The site on this type II toxin-antitoxin system HicA family toxin poses a problem of mixed chemistry. Its strands set valines, a threonine and a tyrosine among histidine, glutamate and lysine, with loop and helix residues alongside. A binder has to cover the nonpolar patches without leaving the polar groups between them short of water or a partner.

Target sequence: MPKLGPISLRVFIARMKKFGFAGPHQEGKHPYMVKETVTLTVPNPHDGEISQDLLIRLLRQAGITRAEWMNWEG

Starting antibody Fv: VH: QVQLVQSGAEVKKPGSSVKVSCKASGYTFSPNAISWVRQAPGQGLEYLGIIIPIVDKANYNEKFKGRVTITADKSTSTAYMELSSLRSEDTAVYYCARSVQDGSGKLGAMDVWGQGTMVTVSS VL: DVVMTQSPLSLPVTLGQPASISCRSSQSIPEDSPYQGLYWFQQRPGQSPRRLIYKFSNRDSGVPDRFSGSGSGTDFTLKISRVEAEDVGVYYCMQRYGSRMTFGQGTKLEIK

Co-folded model of the target and the binder:
Amino acid sequence: MPKLGPISLRVFIARMKKFGFAGPHQEGKHPYMVKETVTLTVPNPHDGEISQDLLIRLLRQAGITRAEWMNWEG
Amino acid sequence: QVQLVQSGAEVKKPGSSVKVSCKASGYTFSPNAISWVRQAPGQGLEYLGIIIPIVDKANYNEKFKGRVTITADKSTSTAYMELSSLRSEDTAVYYCARSVQDGSGKLGAMDVWGQGTMVTVSS
Amino acid sequence: DVVMTQSPLSLPVTLGQPASISCRSSQSIPEDSPYQGLYWFQQRPGQSPRRLIYKFSNRDSGVPDRFSGSGSGTDFTLKISRVEAEDVGVYYCMQRYGSRMTFGQGTKLEIK
Repeated sequence: MPKLGPISLRVFIARMKKFGFAGPHQEGKHPYMVKETVTLTVPNPHDGEISQDLLIRLLRQAGITRAEWMNWEG
Repeated sequence: QVQLVQSGAEVKKPGSSVKVSCKASGYTFSPNAISWVRQAPGQGLEYLGIIIPIVDKANYNEKFKGRVTITADKSTSTAYMELSSLRSEDTAVYYCARSVQDGSGKLGAMDVWGQGTMVTVSS
Repeated sequence: DVVMTQSPLSLPVTLGQPASISCRSSQSIPEDSPYQGLYWFQQRPGQSPRRLIYKFSNRDSGVPDRFSGSGSGTDFTLKISRVEAEDVGVYYCMQRYGSRMTFGQGTKLEIK
């Protein structure tokens, strides 16, 4: 049973595109991904890895359920 | 301090166009949406449309599609709303308002409003 | 399209008494969506609207705790536990669905 675990920034961005987010768009210090009127700041994690806690918040902001994220096959 | 400052009042003739500006300050402009709302004298609030400047794409209330154009200039942190083919019933106060995303994951709508721009359409 | 219906449209209230404003949507509004939400605004006479409540029940900073939002699905309520003179104005609910936003008709709150 896969757990919602930390993931690399690269994998996060690639999967967000599969959920329909465009970007990243760079403006100032932080890149953004956008879907409709939802704008998501892309994190810059210390070691290139997004923690479980941060991922949970990002998915909630993006409107992606844990089930949708965990069951994505490409 | 977060502010939206709009251009001054306008008096227009029927059939002309008006372009209202909304200059934003005190926050990061381009990833945050700007919406436009109007209020005719003695009437309620009516949504016109929205833009996210970083994508440079607007969406409109279907009621106004074809007459309203919403744009943004990221270099000046300014949004614009242009309404064409003006009629007397377009007489209203026009407001801009923004959305901000915060780190809590709670998206807001219209959390800061401009002071409003009175547009009067008369012959 | 979602229709937002407020009641009452006119609400005279005795100073210090509670007030309650109803807002009904023609379609259910889910609670945990970044694309949808229910919002409440106050417009005092001669002023721009001010947001009071975001995403159903969250008070904005600086909004007195006598204001509260509640409800789910299609039925939502703004309550003022004890009306003060400064609360005079028009109150609007608004539903957001992505890039679409719909206001209720407004409820005019008056003292008396």

Every structure and outcome here is computed, from a model's assessment of the predicted interface, and none is measured. The prefixes H: and L: mark the binder's heavy and light chains, and residues without a prefix are the target's. Numbering is sequential along each chain and follows no antibody scheme.

## Round 1: CDR-H1 and CDR-L1

The substitutions are H:serine 30 to asparagine, H:proline 31 to tryptophan, L:aspartate 32 to tyrosine and L:proline 34 to valine. The starting design has no reliable placement on the target, so its contacts are unknown. The variant is predicted to bind more weakly and is dropped. It cannot be placed either, leaving the effect of the added aromatic rings and lost prolines unexplained.

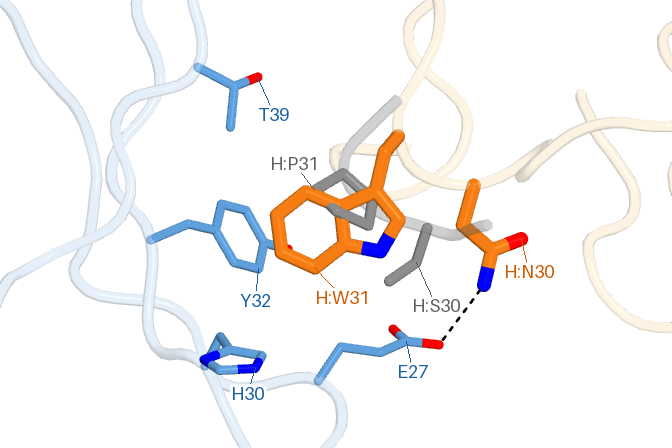
H:proline 31 to tryptophan and H:serine 30 to asparagine are shown near Glu27, His30, Tyr32 and Thr39, with old side chains gray, new ones orange and target residues blue. Throughout, dashed lines are the polar contacts of just the one model drawn; the text follows the consensus of the predictions, so the two can differ.

## Round 2: CDR-H1 and two light loops

This round changes H:proline 31 to aspartate, L:aspartate 32 to proline, L:glycine 98 to histidine and L:serine 99 to glycine. The result is a predicted loss, and the start remains the running best. Moving prolines and glycines may reshape the loops, but there are no dependable contacts to support that explanation.

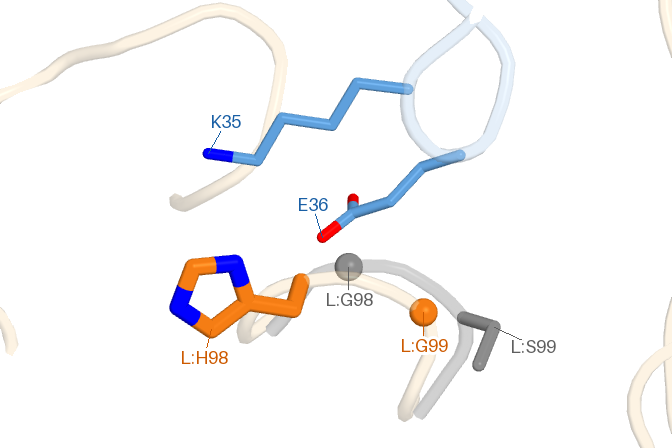
L:glycine 98 to histidine and L:serine 99 to glycine appear with Lys35 and Glu36, the old binder laid onto the new pose.

## Round 3: H:Gln101

H:glutamine 101 to histidine replaces a flexible amide in CDR-H3 with a ring that can also donate and accept hydrogen bonds. Predicted binding is about the same, and the substitution is not kept. The binder's position stays uncertain.

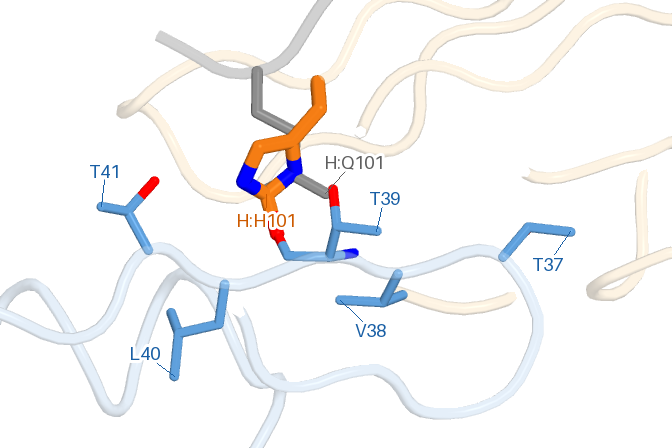
H:glutamine 101 to histidine is drawn beside the target stretch from Thr37 to Thr41.

## Round 4: L:Gly98

L:glycine 98 to lysine adds a long, positively charged side chain to CDR-L3. The prediction is essentially unchanged, so the starting design stands. The added charge alone does not settle the binder on the target.

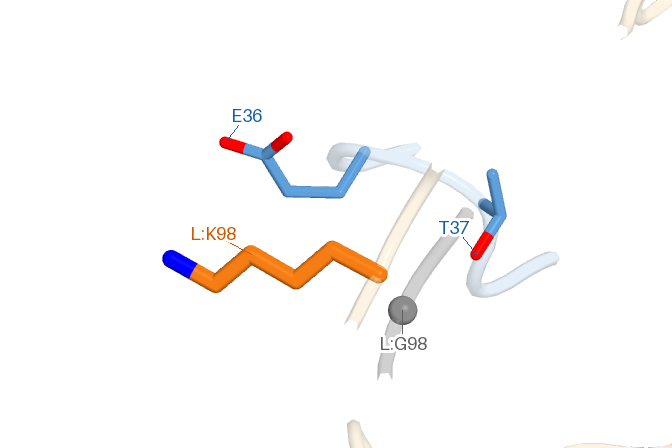
L:glycine 98 to lysine is shown with Glu36 and Thr37.

## Round 5: CDR-H2 and two light loops

H:isoleucine 54 to lysine and H:valine 55 to methionine come with L:proline 34 to glutamine and L:glycine 98 to histidine. Together they bring a predicted loss and are discarded. Replacing branched nonpolar side chains in CDR-H2 could remove useful packing surface, though without a trustworthy pose the cause remains open.

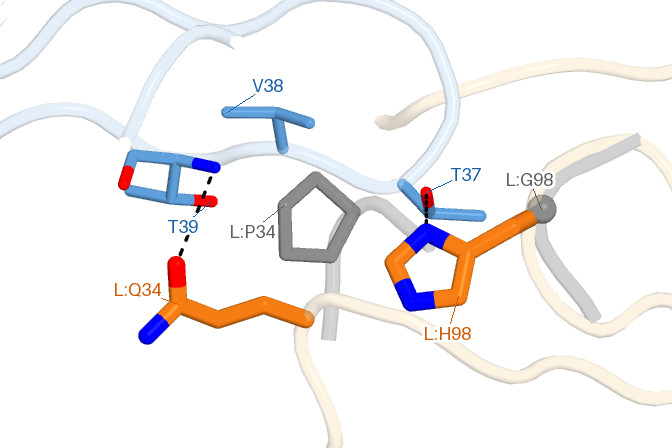
L:proline 34 to glutamine and L:glycine 98 to histidine appear with Thr37, Val38 and Thr39, the old binder laid onto the new pose.

## Round 6: H:Ser30

H:serine 30 to arginine exchanges a small hydroxyl side chain in CDR-H1 for a large cation. This variant is predicted to bind more weakly than the start and is set aside. Size or charge may be responsible, but no contacts can be assigned.

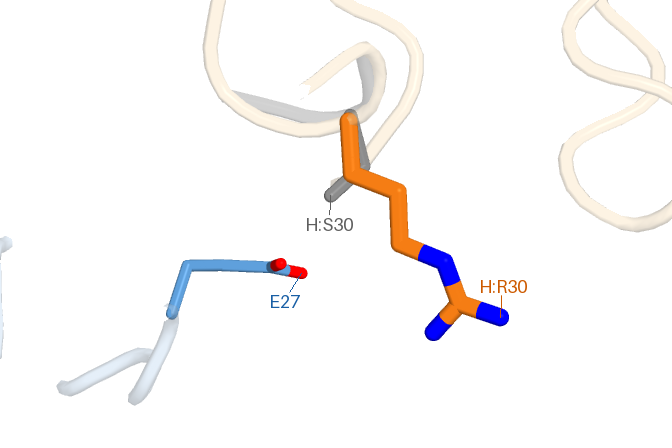
H:serine 30 to arginine is drawn with Glu27, the old binder laid onto the new pose.

## Round 7: L:Pro34

L:proline 34 to alanine frees the CDR-L1 backbone while keeping a small nonpolar side chain. Predicted binding holds level, and proline stays. With the pose still unresolved, this says little about what the position needs at an interface.

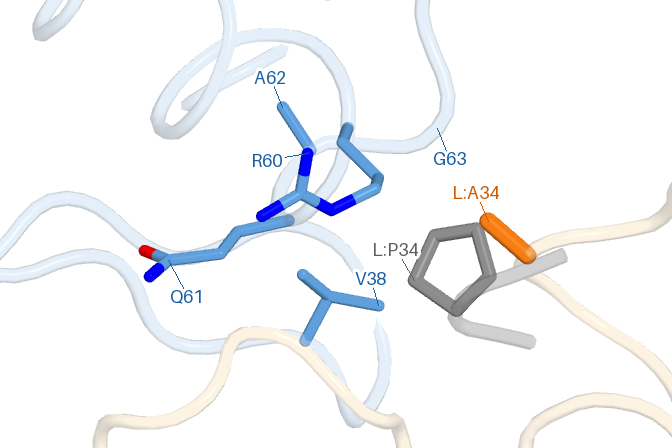
L:proline 34 to alanine is shown with Val38 and the stretch from Arg60 to Gly63.

## Round 8: Two heavy loops and CDR-L1

The substitutions are H:isoleucine 52 to leucine, H:serine 104 to asparagine, H:glycine 105 to glutamate and L:tyrosine 35 to threonine. There is no clear predicted gain or loss, and none is carried forward.

This variant can, however, be placed. H:Leu52 rests against Val34, Thr37 and Thr39, whose methyl groups suit a nonpolar partner. H:Asn104 grazes Gln61, L:Thr35 grazes Val38, and H:Glu105 has no consistent partner. A definable pose evidently need not mean tighter predicted binding.

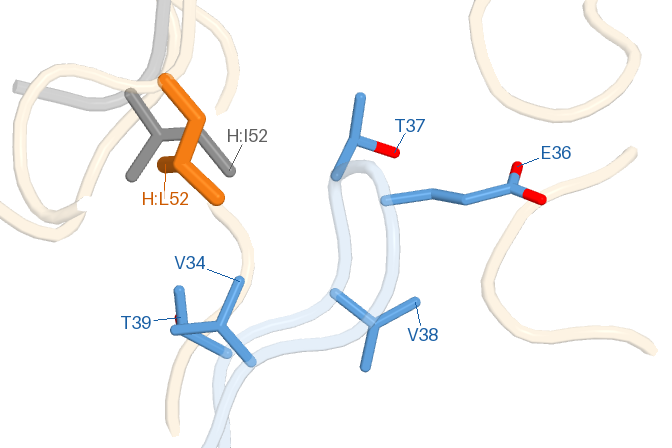
H:isoleucine 52 to leucine appears with Val34 and the stretch from Glu36 to Thr39.

## Round 9: CDR-H3 and CDR-L3

This round combines H:glutamine 101 to histidine, H:serine 104 to glycine, L:arginine 96 to leucine and L:glycine 98 to lysine. The variant is predicted to bind more tightly and becomes the running best, with all four carried forward.

H:His101 lies against Thr37 and hydrogen bonds to its backbone. L:Leu96 makes marginal contact with Thr37, as L:Lys98 does with Glu36, while H:Gly104 has no lasting contact. The histidine and lysine each changed little alone, so the gain presumably comes from the other two substitutions or from the combination.

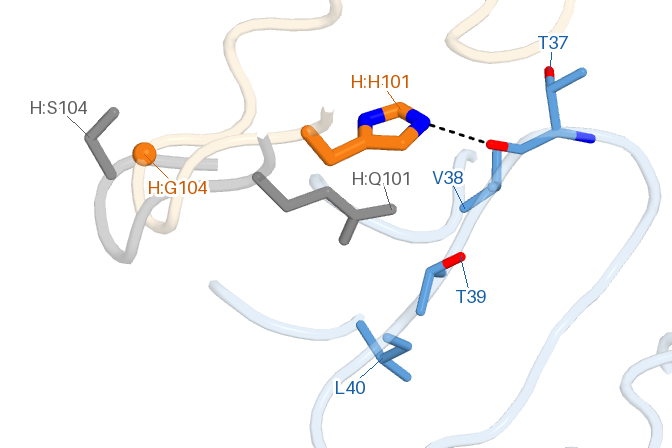
H:glutamine 101 to histidine and H:serine 104 to glycine are drawn with Thr37, Val38, Thr39 and Leu40.

## Round 10: All three heavy loops

The changes are H:serine 30 to threonine, H:proline 31 to leucine, H:isoleucine 52 to tyrosine and H:glycine 103 to lysine. In the running best, H:Ser30 hydrogen bonds to Glu27, H:Pro31 meets Tyr32 and H:Ile52 meets Thr37. The backbones of H:Pro31 and H:Gly103 hydrogen bond to Thr39 and Gln61, respectively.

A large predicted loss follows, and the set is dropped. The binder no longer has a reliable pose. All four side chains grow at positions already touching the target, so crowding is plausible, though no single substitution can be blamed.

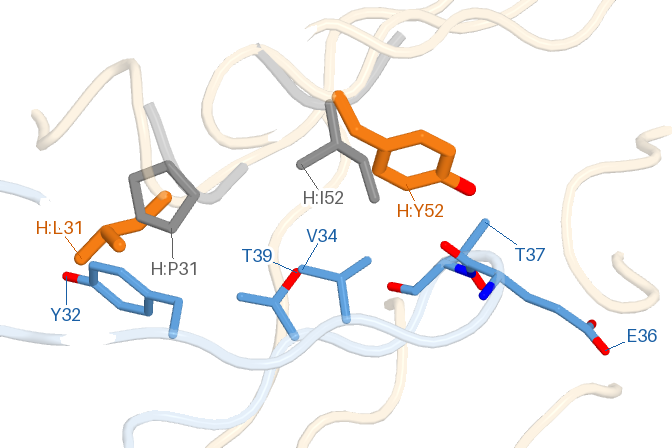
H:proline 31 to leucine and H:isoleucine 52 to tyrosine are laid onto the earlier pose, near Tyr32, Val34, Thr37 and Thr39.

## Round 11: L:Met101

L:methionine 101 to phenylalanine alters a CDR-L3 residue with no regular target contact. It yields a predicted gain and joins the running best. The phenylalanine has no regular contact either, so direct interactions do not explain the result. Its rigid ring may improve packing within the Fv and support the binding loops.

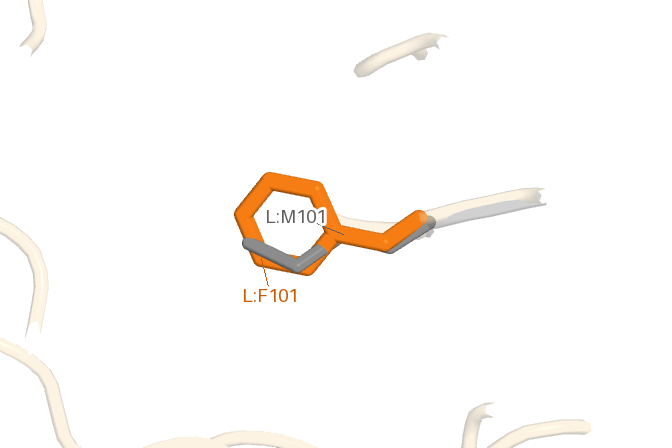
L:methionine 101 to phenylalanine is shown with no target residue close enough to draw.

## Round 12: H:Gly108

H:glycine 108 to valine adds a branched side chain at a CDR-H3 position that does not engage the target. The variant is predicted to bind far more weakly, and glycine is retained. The pose becomes uncertain. Valine takes more room and allows fewer backbone shapes, which may disturb the loop in this particular sequence context.

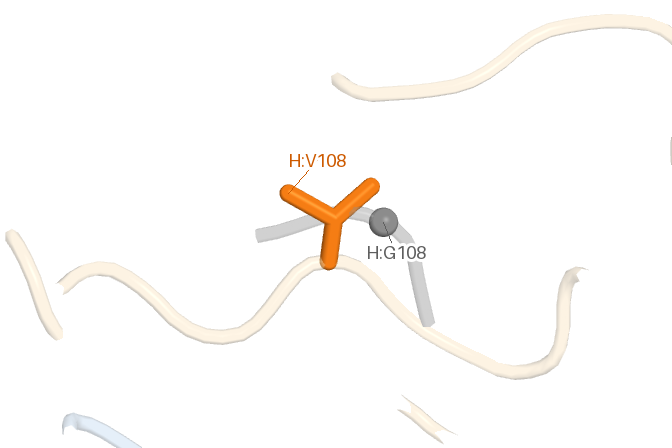
H:glycine 108 to valine is laid onto the earlier pose, with no target residue near enough to draw.

## Round 13: CDR-H2 and two light loops

H:isoleucine 52 to glutamine accompanies L:proline 34 to histidine, L:tyrosine 35 to glutamate and L:serine 99 to tyrosine. Beforehand, H:Ile52 contacts Thr37, L:Pro34 sits against Val38 and Gly63, and L:Ser99 brushes Glu36 and Thr37. L:Tyr35 nestles among Lys35, Glu36, Val38 and Ala62 and hydrogen bonds to the Ala62 backbone.

The predicted loss is large, leaving the running best unchanged. New contacts cannot be assigned. Three packing residues become more polar, and L:Glu35 could be repelled by Glu36, but these possible causes cannot be separated.

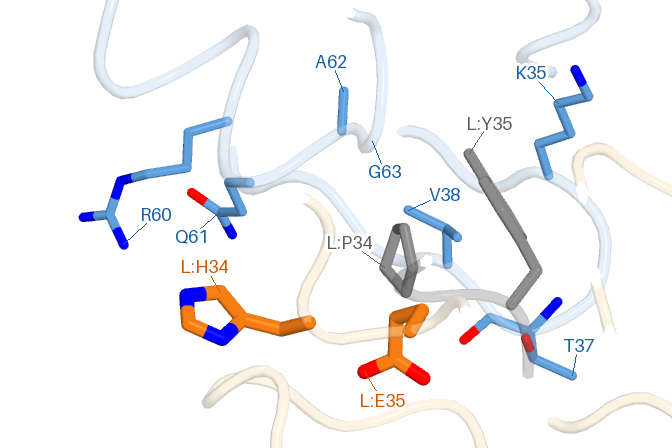
L:tyrosine 35 to glutamate and L:proline 34 to histidine appear with Lys35, Thr37, Val38 and Arg60 through Gly63.

## Round 14: H:Lys106

H:lysine 106 to serine removes a CDR-H3 charge that has no stable partner on the target. Predicted binding scarcely moves, and the substitution is not adopted. Serine also lacks a partner. Elsewhere, H:His101 gains a hydrogen bond to the Thr39 backbone while H:Ile52 loses its packing against Thr37, changes that may offset each other.

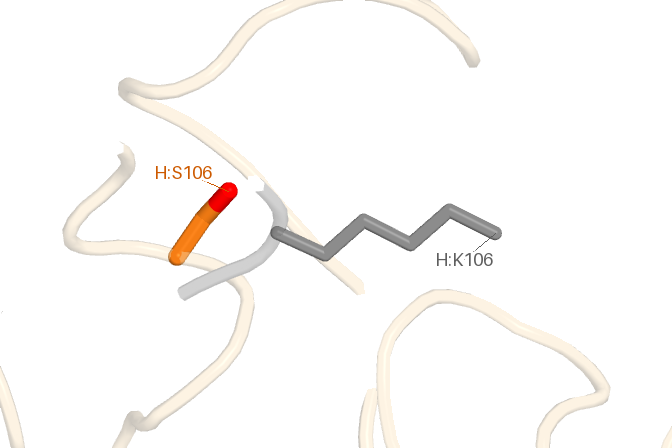
H:lysine 106 to serine is shown with the old binder laid onto the new pose and no target residue in drawing range.

## Round 15: All three heavy loops

The substitutions are H:proline 31 to isoleucine, H:proline 53 to isoleucine, H:lysine 106 to serine and H:glycine 108 to valine. Of the old residues, only H:Pro31 consistently engages the target, packing against Tyr32 and bonding through its backbone to Thr39. The set gives a predicted gain, and all four enter the running best.

H:Ile31 covers both Glu27 and Tyr32 but gives up the bond to Thr39. CDR-H3 now engages that threonine, with a hydrogen bond from H:His101 and a backbone-to-backbone bond from H:Gly105. The other three new residues make no steady contact.

H:Val108 alone caused a large predicted loss and H:Ser106 alone was neutral. The accompanying changes may let CDR-H3 adopt a shape that accommodates valine, but the credit belongs to the group.

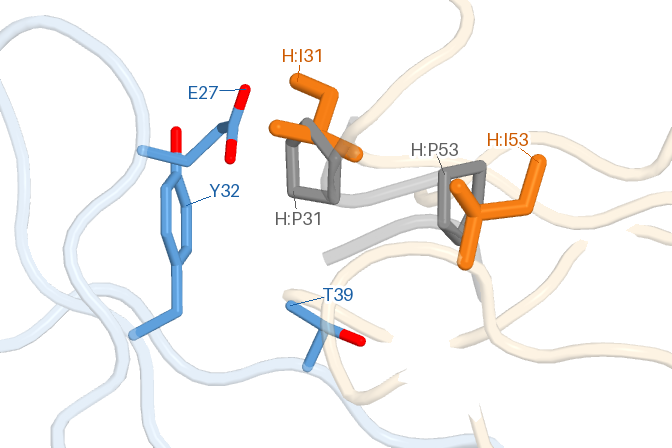
H:proline 31 to isoleucine and H:proline 53 to isoleucine are drawn with Glu27, Tyr32 and Thr39.

## Round 16: Three reversions and H:Asp56

H:isoleucine 31 to proline, H:histidine 101 to glutamine and H:glycine 104 to serine restore starting residues, alongside H:aspartate 56 to serine. H:Ile31 contacts Glu27 and Tyr32, H:His101 bonds to Thr39 and the Thr37 backbone, H:Gly104 skims Gln61, and H:Asp56 has no regular partner. The variant is predicted to bind more weakly and is not kept.

H:Gln101 preserves the bond and packing with Thr39 but lacks the bond to Thr37. H:Pro31 and H:Ser56 make no lasting contact. H:Ser104 now packs against Gln61, which apparently does not compensate for the interactions lost along the strands and adjoining loop.

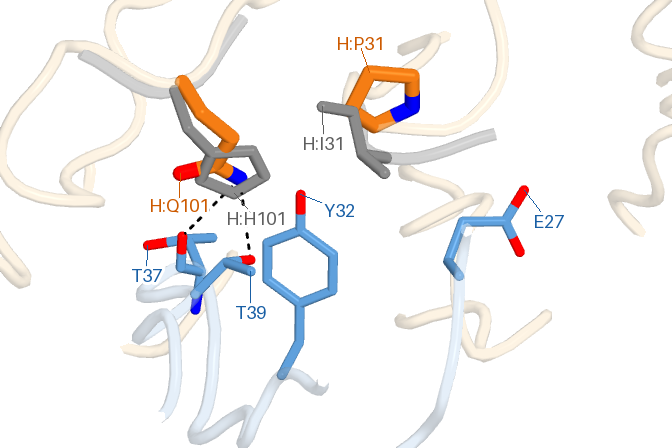
H:histidine 101 to glutamine and H:isoleucine 31 to proline appear with Glu27, Tyr32, Thr37 and Thr39.

## Round 17: L:Tyr35

L:tyrosine 35 to proline replaces the CDR-L1 residue that lies against Lys35, Glu36, Val38 and Ala62 and bonds to the Ala62 backbone. The variant is predicted to bind much more weakly, so tyrosine stays. No dependable pose remains. Proline offers neither the broad ring nor the hydroxyl and also constrains the backbone, any of which could contribute.

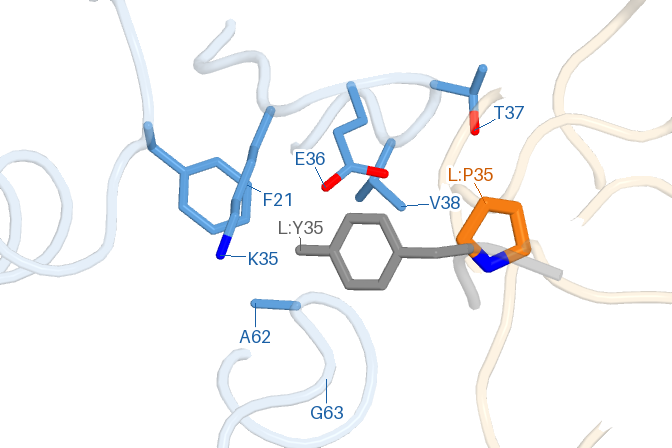
L:tyrosine 35 to proline is laid onto the earlier pose, near Phe21, Lys35, Glu36, Val38 and Ala62.

## What the predictions favor

The overall best is the design from round 15, which also carries the substitutions of rounds 9 and 11. It is predicted to bind far more tightly than the start, although confidence in its modelled interface is only moderate.

Final sequence: VH: QVQLVQSGAEVKKPGSSVKVSCKASGYTFSINAISWVRQAPGQGLEYLGIIIIIVDKANYNEKFKGRVTITADKSTSTAYMELSSLRSEDTAVYYCARSVHDGGGSLVAMDVWGQGTMVTVSS VL: DVVMTQSPLSLPVTLGQPASISCRSSQSIPEDSPYQGLYWFQQRPGQSPRRLIYKFSNRDSGVPDRFSGSGSGTDFTLKISRVEAEDVGVYYCMQLYKSRFTFGQGTKLEIK

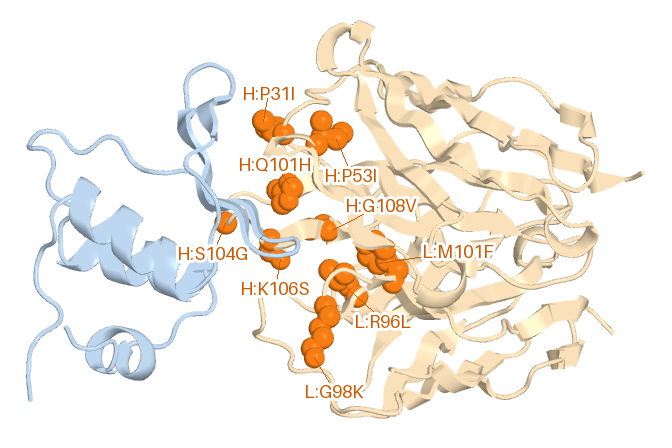
The final complex is shown with the target pale blue, the binder pale orange and the side chains that differ from the start as orange spheres.

At Thr37 and Thr39, the predictions favor hydrogen bonding flanked by nonpolar packing. H:His101 bonds to both, where glutamine bonds only to Thr39. The H:Gly105 backbone pairs with that of Thr39, while the aliphatic H:Ile52 and H:Leu107 cover Thr37.

Across His25, Glu27, Tyr32 and Val34, the favored design uses branched nonpolar side chains: H:Ile31, H:Ile54 and H:Val55. Glu27 also receives polar partners, a hydrogen bond from the small H:Ser30 and a salt bridge from framework residue H:Lys74. These assignments rest mainly on the modelled structure and grouped substitutions.

Toward the helix, the predictions favor an aromatic ring with a hydrogen bond donor at L:Tyr35, the contact residue best supported by a single substitution. The compact L:Pro34 sits beside it against Val38 and Gly63. Away from the target, L:Phe101 is preferred to methionine.

The predictions argue against removing that tyrosine, enlarging several heavy-chain contact residues at once, or turning several packing residues polar or charged. They also caution against judging a loop substitution in isolation, since H:Val108 is costly alone yet is part of the best design.